# Side-chain swaps in a minibinder against UPF0225 protein SAMN06296036_1227

The target is the bacterial UPF0225 protein SAMN06296036_1227.

Target sequence: MTETTCPCGSELNYSQCCGPFIEGQSKAPTPEALMRSRYTAFTLAKNDYLQLTWHPDTRPDELDDEPSDWIGLEIVSSETKEDSGQVEFIARLIHDGKLETLHEISEFELMGDQWVYVEGEFVNDGNHIKKIAKNEPCPCLSGKKFKRCHGAS

Starting binder sequence: RRVRRVRVPNEAAWRFLRAIGERRSRYRFHSVPDSGRYAQLIIYEDEPGREFIRLLERFLEELARQ

Predicted starting complex, target first:
Amino acid sequence: MTETTCPCGSELNYSQCCGPFIEGQSKAPTPEALMRSRYTAFTLAKNDYLQLTWHPDTRPDELDDEPSDWIGLEIVSSETKEDSGQVEFIARLIHDGKLETLHEISEFELMGDQWVYVEGEFVNDGNHIKKIAKNEPCPCLSGKKFKRCHGAS
Amino acid sequence: RRVRRVRVPNEAAWRFLRAIGERRSRYRFHSVPDSGRYAQLIIYEDEPGREFIRLLERFLEELARQ
Repeated sequence: MTETTCPCGSELNYSQCCGPFIEGQSKAPTPEALMRSRYTAFTLAKNDYLQLTWHPDTRPDELDDEPSDWIGLEIVSSETKEDSGQVEFIARLIHDGKLETLHEISEFELMGDQWVYVEGEFVNDGNHIKKIAKNEPCPCLSGKKFKRCHGAS
Repeated sequence: RRVRRVRVPNEAAWRFLRAIGERRSRYRFHSVPDSGRYAQLIIYEDEPGREFIRLLERFLEELARQ
């Protein structure tokens, strides 16, 4: 069986990174591990995991099931206290021919032995969106033009 | 405690919050990005919260005209 690189950008294989958490074999031990696993769950449409790891007070009634192409995650920093934590990250996605960069500080809480996502703050001046020209290199860094990669119809 | 939940595109949320800047401290709300495309703003329904919602609605109308 070919091992796949984890979408979260850790450079570990999925089965050695986010897979155990998403597949229910163990619980993410830190806010950073939870953030990486939730990002991976979004890319793989693991909605049950997303719901399980969402604080009940902020959990949306429904998740959008329209596709989007997450193409990168960078963890800028993380901080863990006994029952709370923060993760600052930059994530990029392609939607409607545009590249959106999300720069967020997310808040997490430990509920029992399960870390959950609570809410996020957009970092000032860190969020932006731009059109992707069809002949430019795809932002995913595949080496292909956008029209032959994430822009293909 | 009563809250209003408003789901908007992420771009609309961060542009709005940038536009109101430091004045956001006048309002009690949570921002909850819930995917790469949307965020939920959870606003307490008091007098400041009703103003926040009016400002947000006007902002969304202006964005739609662009």

All structures and outcomes here are computed predictions, and no binding has been measured.

## Val32Leu

Val32Leu is flagged for a large predicted loss of affinity against the starting design, which remains the baseline. In the binder's second strand, Val32 rests against target Trp54, Thr58, Tyr117 and Glu119. With leucine, no reliable binding arrangement emerges. Leucine is also hydrophobic but branches farther from the backbone, suggesting that shape matters here.

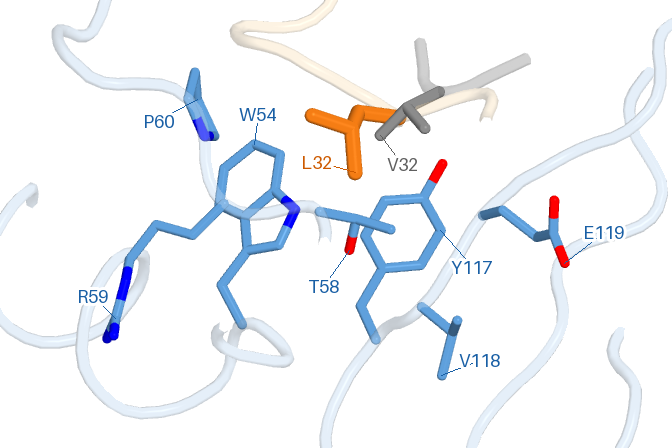
Val32Leu laid onto the baseline pose, with the old side chain gray, the new one orange, and target residues including Trp54, Thr58 and Tyr117 blue. The close-ups each come from a single predicted structure, whose polar contacts are dashed; only those that persist from model to model count as bonds in the text.

## Ala13Trp

The Ala13Trp variant's predicted affinity falls sharply, and the swap is discarded. Ala13, in the binder's first helix, lies against target Phe122, whereas the tryptophan variant cannot be placed with confidence. A gap that suits a methyl group probably cannot hold an indole ring.

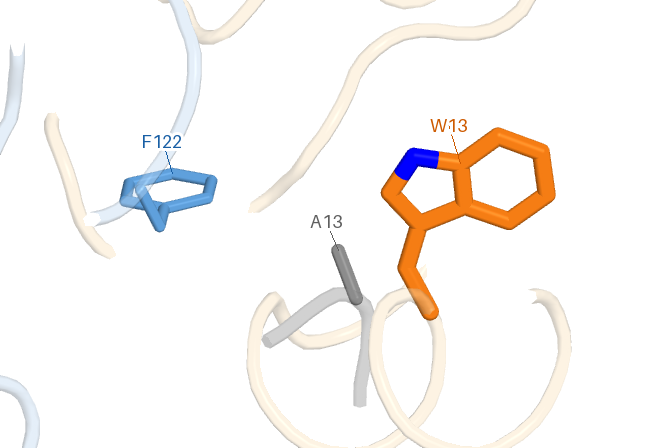
Ala13Trp beside target Phe122.

## Ser31Arg/Tyr38Ile

The modelled effect of Ser31Arg/Tyr38Ile on binding is detrimental, so neither swap is kept. In the binder's second strand, Ser31 hydrogen-bonds with the backbone of target Gly120; arginine instead forms a salt bridge with target Glu104 and touches Phe122. In the third strand, Tyr38 leans on target Asp64, which isoleucine hardly reaches. Binder Arg5 also loses its hydrogen bond to target Asp57. The new contacts apparently do not repay these losses, though neither swap can be blamed alone.

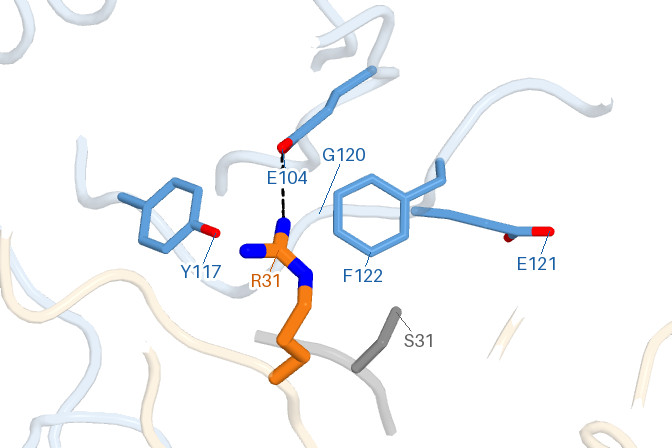
Ser31Arg with target Glu104, Gly120 and Phe122.

## Gln40Met

With Gln40Met in place, the binder is predicted to fall far short of the baseline, which stands. Gln40, in the third strand, only grazes target Thr58 and Pro60, yet methionine leaves no dependable complex. Such light contacts do not explain the result.

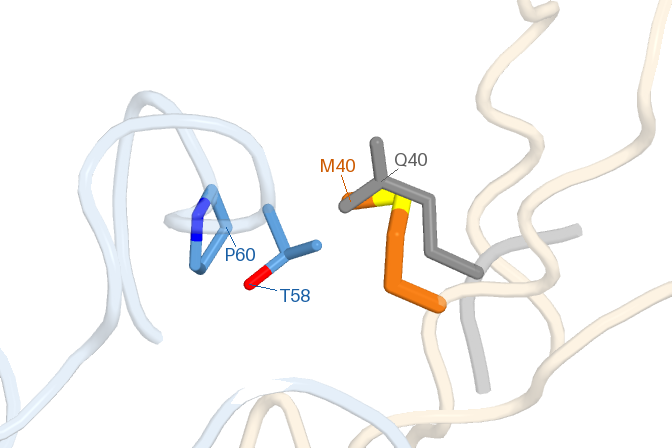
Gln40Met near target Thr58 and Pro60.

## Ser35Leu

Ser35Leu is flagged for a predicted gain in affinity and becomes the baseline. Ser35, in a binder loop, scarcely meets target Phe42 and Trp70. Leucine nestles among target Met35, Tyr39, Phe42, Trp70 and Phe89, and its backbone hydrogen-bonds to Trp70. Elsewhere, binder Arg18 gains a hydrogen bond to the backbone of target Asn124. The likely benefit is that a nonpolar side chain now fills a largely aromatic pocket that the small, polar serine leaves open.

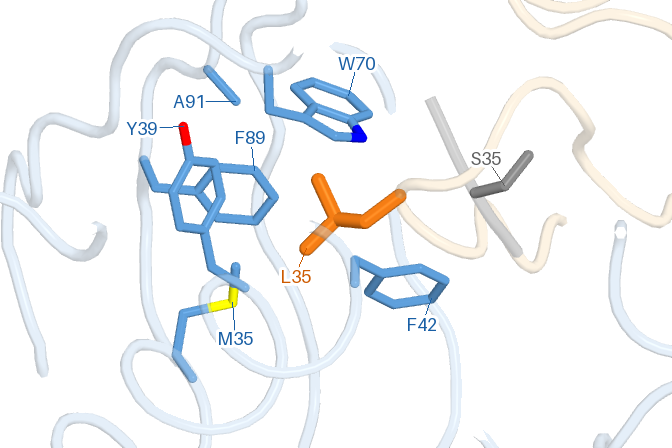
Ser35Leu among target Met35, Tyr39, Phe42, Trp70 and Phe89.

## Arg24Val/Leu35Asp

The Arg24Val/Leu35Asp variant's computed affinity drops steeply, and both swaps are set aside. Arg24, in the binder's second helix, only brushes target Asn124, while binder Leu35 occupies the aromatic pocket. The variant has no trustworthy placement. The cost of burying aspartate's charge is a plausible cause, but the pair does not isolate it.

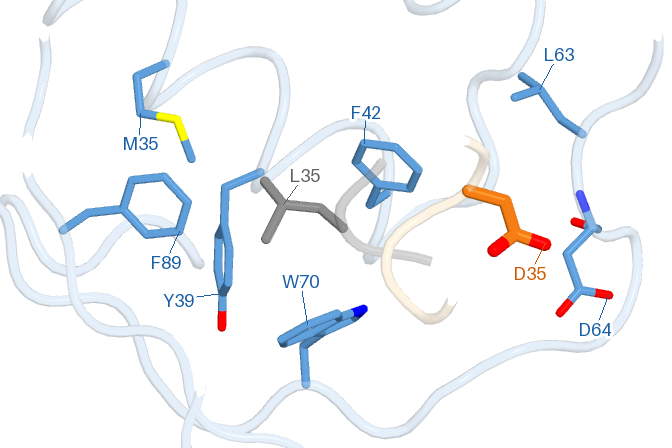
Leu35Asp laid onto the baseline pose, with target Tyr39, Phe42 and Trp70.

## Trp14Arg/Val32Ser

The predicted effect of Trp14Arg/Val32Ser on binding is strongly detrimental, leaving the baseline unchanged. Trp14, in the binder's first helix, hydrogen-bonds to target Glu100 and contacts Phe122, Asn127, His128 and Ile129; arginine retains only Phe122 and Asn127. Serine at binder position 32 barely reaches target Trp54, Thr58 and Tyr117, against which valine sits. Both sites lose packing, so either could be responsible.

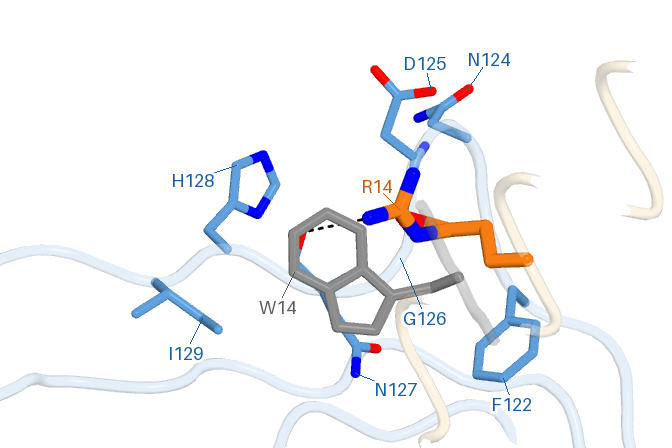
Trp14Arg with target Phe122, Asn127, His128 and Ile129.

## Trp14Arg

With Trp14Arg alone, the binder is predicted to outbind the baseline, and the swap is carried forward. Arginine gives up tryptophan's bond to target Glu100, but stays against Phe122 and His128 and hydrogen-bonds to Asn124. Binder Arg37 now forms a salt bridge with target Glu100, although binder Arg18 loses hydrogen bonds. Arginine's long stem and polar tip may suit this mixed surface. The comparison also points to Val32Ser as the harmful part of the preceding pair.

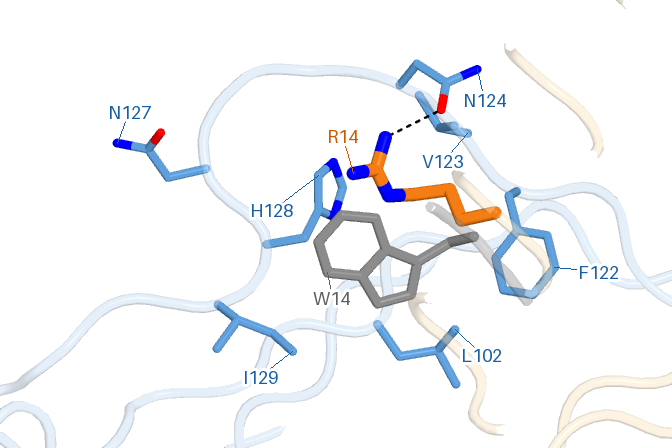
Trp14Arg with target Phe122, Asn124 and His128.

## Asn10Leu/Tyr38Lys

Asn10Leu/Tyr38Lys is flagged for a computed affinity gain, and both swaps join the baseline. In the binder's first helix, Asn10 touches target Phe122, while leucine reaches both Leu102 and Phe122. Binder Tyr38 has no persistent contact by this stage, and lysine only skims target Asp64. Nearby, binder Glu11 gains a hydrogen bond to target His128, and binder Arg7 trades a salt bridge with target Asp64 for contact with Pro60. Better hydrophobic cover by leucine is a reasonable explanation, but the credit cannot be divided between the swaps.

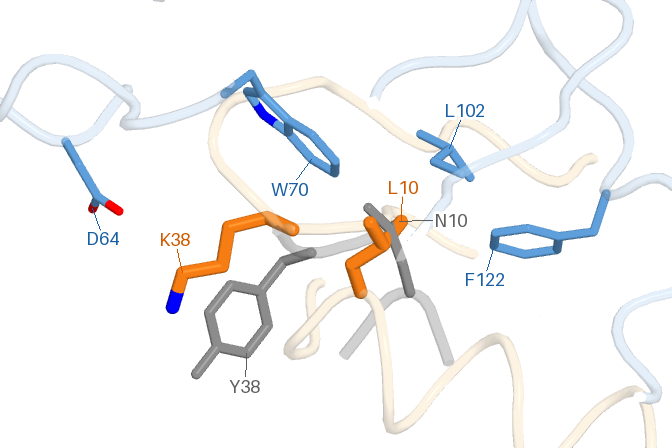
Asn10Leu/Tyr38Lys with target Asp64, Trp70, Leu102 and Phe122.

## Arg7Gln/Leu35Phe

The Arg7Gln/Leu35Phe variant's expected affinity decreases greatly, so the baseline holds. In the binder's first strand, glutamine loosens the contact that Arg7 makes with target Pro60. Phenylalanine keeps leucine's pocket contacts and adds target Met35, Phe89, Ala91 and Leu102. More contact need not mean a better fit: the ring may crowd the pocket, though losing Arg7 could also matter.

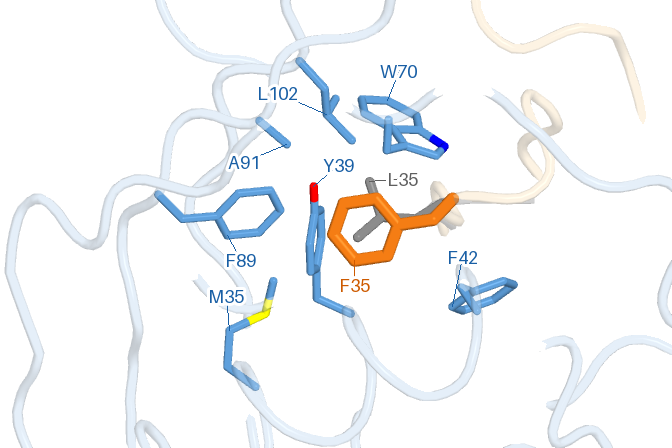
Leu35Phe among target Tyr39, Phe42, Trp70, Phe89 and Leu102.

## Leu35Tyr

The computed effect of Leu35Tyr on binding is severely detrimental, and leucine stays. Tyrosine preserves the backbone hydrogen bond to target Trp70 and reaches Phe89 and Leu102, but loses Tyr39. This single swap strengthens the inference that the pocket prefers a medium aliphatic side chain to a rigid ring.

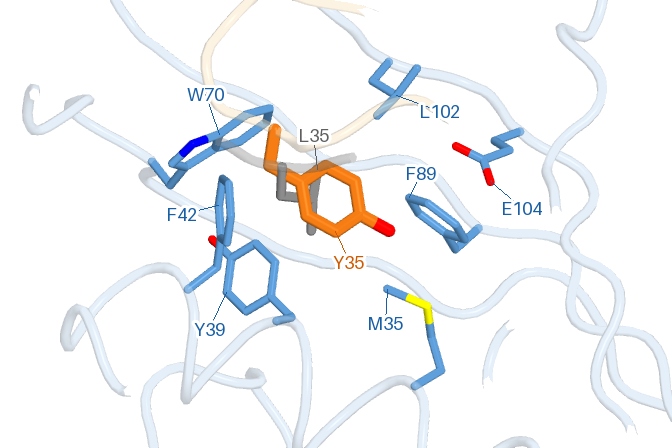
Leu35Tyr among target Phe42, Trp70, Phe89 and Leu102.

## Gln40His

With Gln40His in place, modelled binding is far weaker than the baseline's, and the swap is dropped. In this baseline, binder Gln40 hydrogen-bonds to the backbone of target Thr58; histidine yields no credible complex. Since methionine also fares badly, the position may need glutamine's combination of reach and polarity, although that bond is not evident in the starting design.

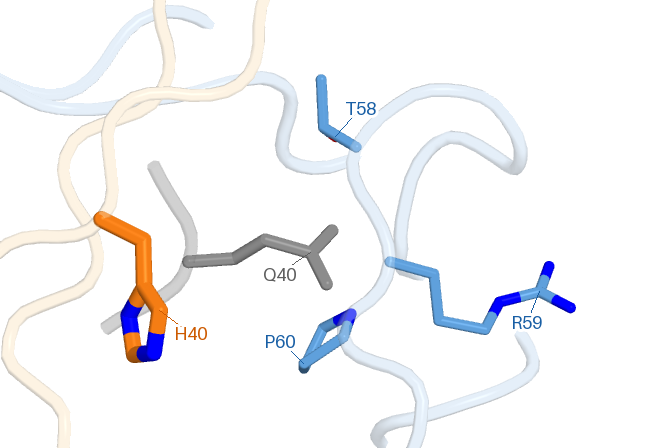
Gln40His near target Thr58, Arg59 and Pro60.

## Val32Asn

Val32Asn is flagged for a large predicted affinity loss and is not adopted. Valine's fit against target Trp54, Thr58, Tyr117 and Glu119 gives way to an uncertain placement of the binder. Together, leucine, serine and asparagine suggest that this site needs a side chain that is both compact and nonpolar.

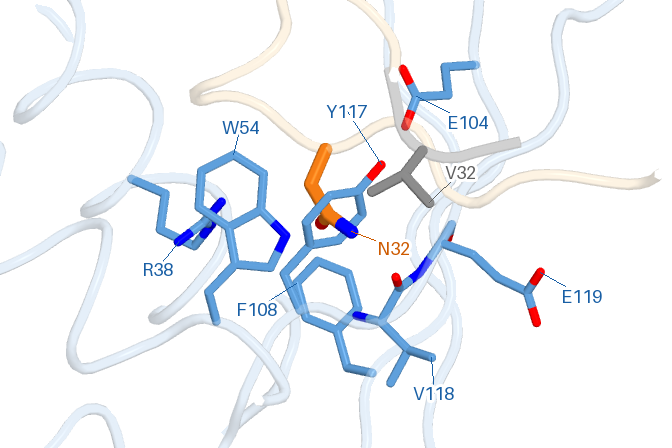
Val32Asn laid onto the baseline pose, with target Trp54, Tyr117 and Glu119.

## Arg37Thr

The Arg37Thr variant's modelled affinity is much lower, so arginine remains. In the binder's third strand, Arg37 lies against target Leu93. Threonine instead hydrogen-bonds to target Asp64, and binder Glu11 loses its bond to target His128. The short side chain probably cannot replace the packing that arginine's length allows.

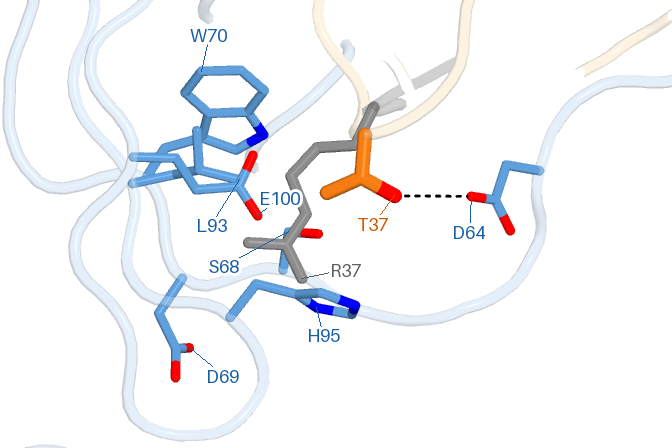
Arg37Thr with target Asp64, Leu93, His95 and Glu100.

## Arg5Pro

The predicted effect of Arg5Pro on binding is highly unfavorable, and the baseline is retained. Arg5, in the binder's first strand, hydrogen-bonds to the backbone of target Asp57, whereas proline makes no lasting contact. Proline also lacks a backbone amide hydrogen and may distort the strand.

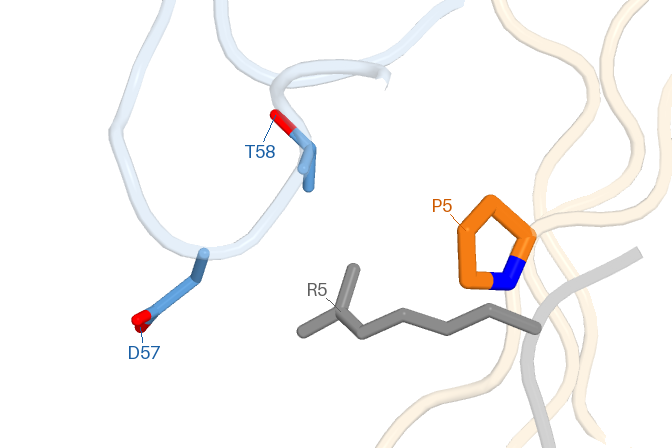
Arg5Pro near target Asp57 and Thr58.

## Asp34Thr

With Asp34Thr in place, the design is expected to bind far less well than the baseline, which is kept. Asp34, in the binder's second strand, touches target Phe42 and Trp54; threonine keeps only Trp54. Binder Arg7 also slips off target Pro60. Branching close to the backbone may fit poorly just before the pocket-filling loop.

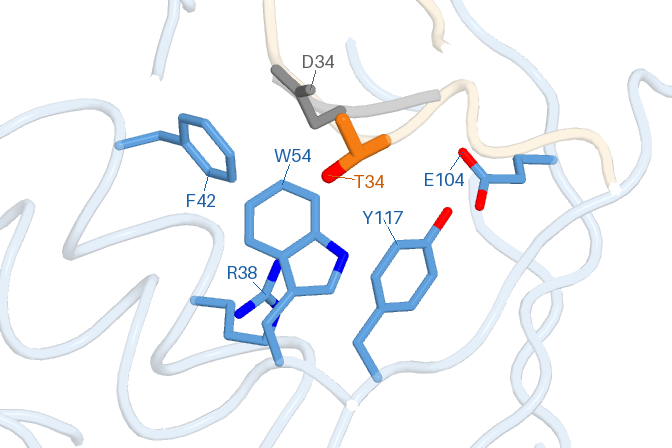
Asp34Thr with target Arg38, Phe42 and Trp54.

## Leu10Gln

Leu10Gln is flagged for a steep fall in predicted affinity and is rejected. Binder Leu10 covers target Leu102 and Phe122, but glutamine makes only glancing contact with Phe122. The bond from binder Glu11 to target His128 disappears too. The result supports a preference for a nonpolar side chain over an amide on this hydrophobic patch.

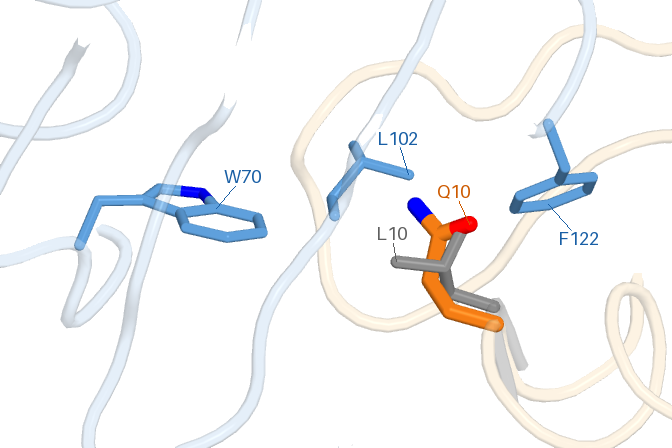
Leu10Gln with target Trp70, Leu102 and Phe122.

## Asp34Ile

The Asp34Ile variant's computed affinity decreases sharply, so aspartate stays. Isoleucine keeps target Trp54 but exchanges Phe42 for Pro60. Its neighbours suffer as well: binder Val32 loses target Tyr117, and binder Leu35 loses its backbone bond to target Trp70. Like threonine, isoleucine removes a charge and adds a branch near the backbone, and either change could unsettle this segment.

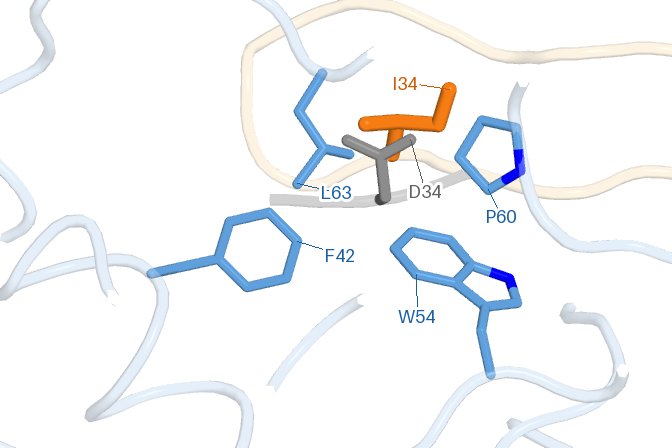
Asp34Ile with target Phe42, Trp54 and Pro60.

## Ala13Phe

The modelled effect of Ala13Phe on binding is very damaging, and alanine is retained. Phenylalanine loses alanine's contact with target Phe122 and finds no stable substitute. The binder's second strand also loses contacts with target Trp54 and Glu119 and its backbone bond to Gly120. As with tryptophan, the added bulk probably pushes the binder out of position.

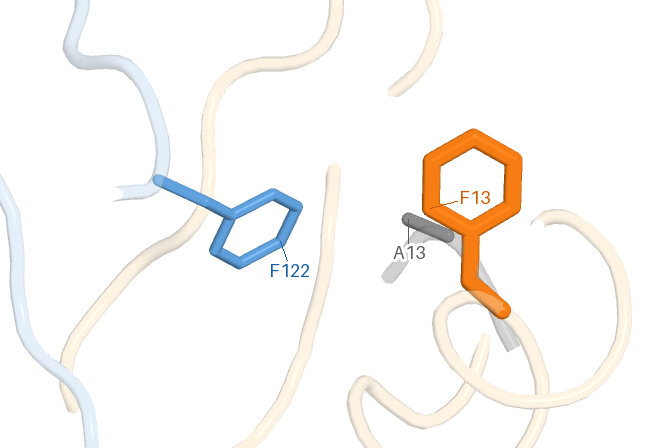
Ala13Phe beside target Phe122.

## The final design: Asn10Leu/Trp14Arg/Ser35Leu/Tyr38Lys

The best design overall carries Asn10Leu/Trp14Arg/Ser35Leu/Tyr38Lys and is predicted to bind far better than the starting design.

Final binder sequence: RRVRRVRVPLEAARRFLRAIGERRSRYRFHSVPDLGRKAQLIIYEDEPGREFIRLLERFLEELARQ

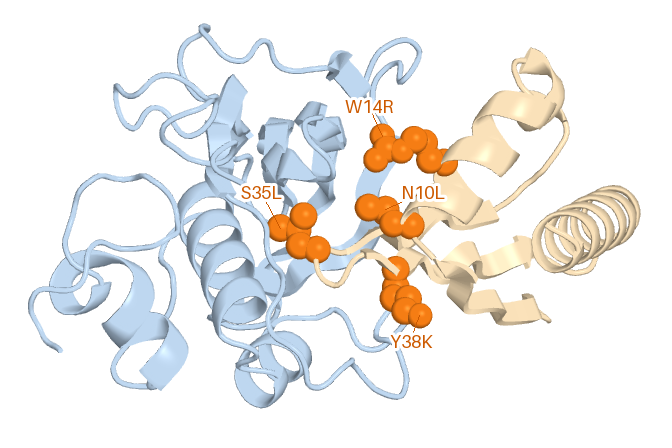
The whole final complex, with the target pale blue, the binder pale orange, and the side chains of Asn10Leu/Trp14Arg/Ser35Leu/Tyr38Lys as orange spheres.

## What this target wants from a binder

The predictions favor a closely fitted second strand and loop. Binder Ser31 pairs with the backbone of target Gly120, compact nonpolar Val32 sits against target Trp54 and Tyr117, and aspartate is preferred to threonine or isoleucine at position 34. At binder position 35, leucine best suits the pocket of target Tyr39, Phe42 and Trp70.

Around target Phe122, the predictions favor a binder helix with hydrophobic leucine at 10, small alanine at 13 and arginine at 14. They also favor keeping the binder's long polar side chains: Arg5 and Gln40 for hydrogen bonds to the target backbone, and Arg37 for reaching target Leu93. Binder Lys38 has no separately demonstrated benefit.

The swaps to avoid, on these predictions, are aromatic rings at binder positions 13 and 35, longer or polar side chains at 32, an amide at 10, proline at 5, and probably a charge at 35. Matching each site's size and polarity appears to matter more than adding contacts.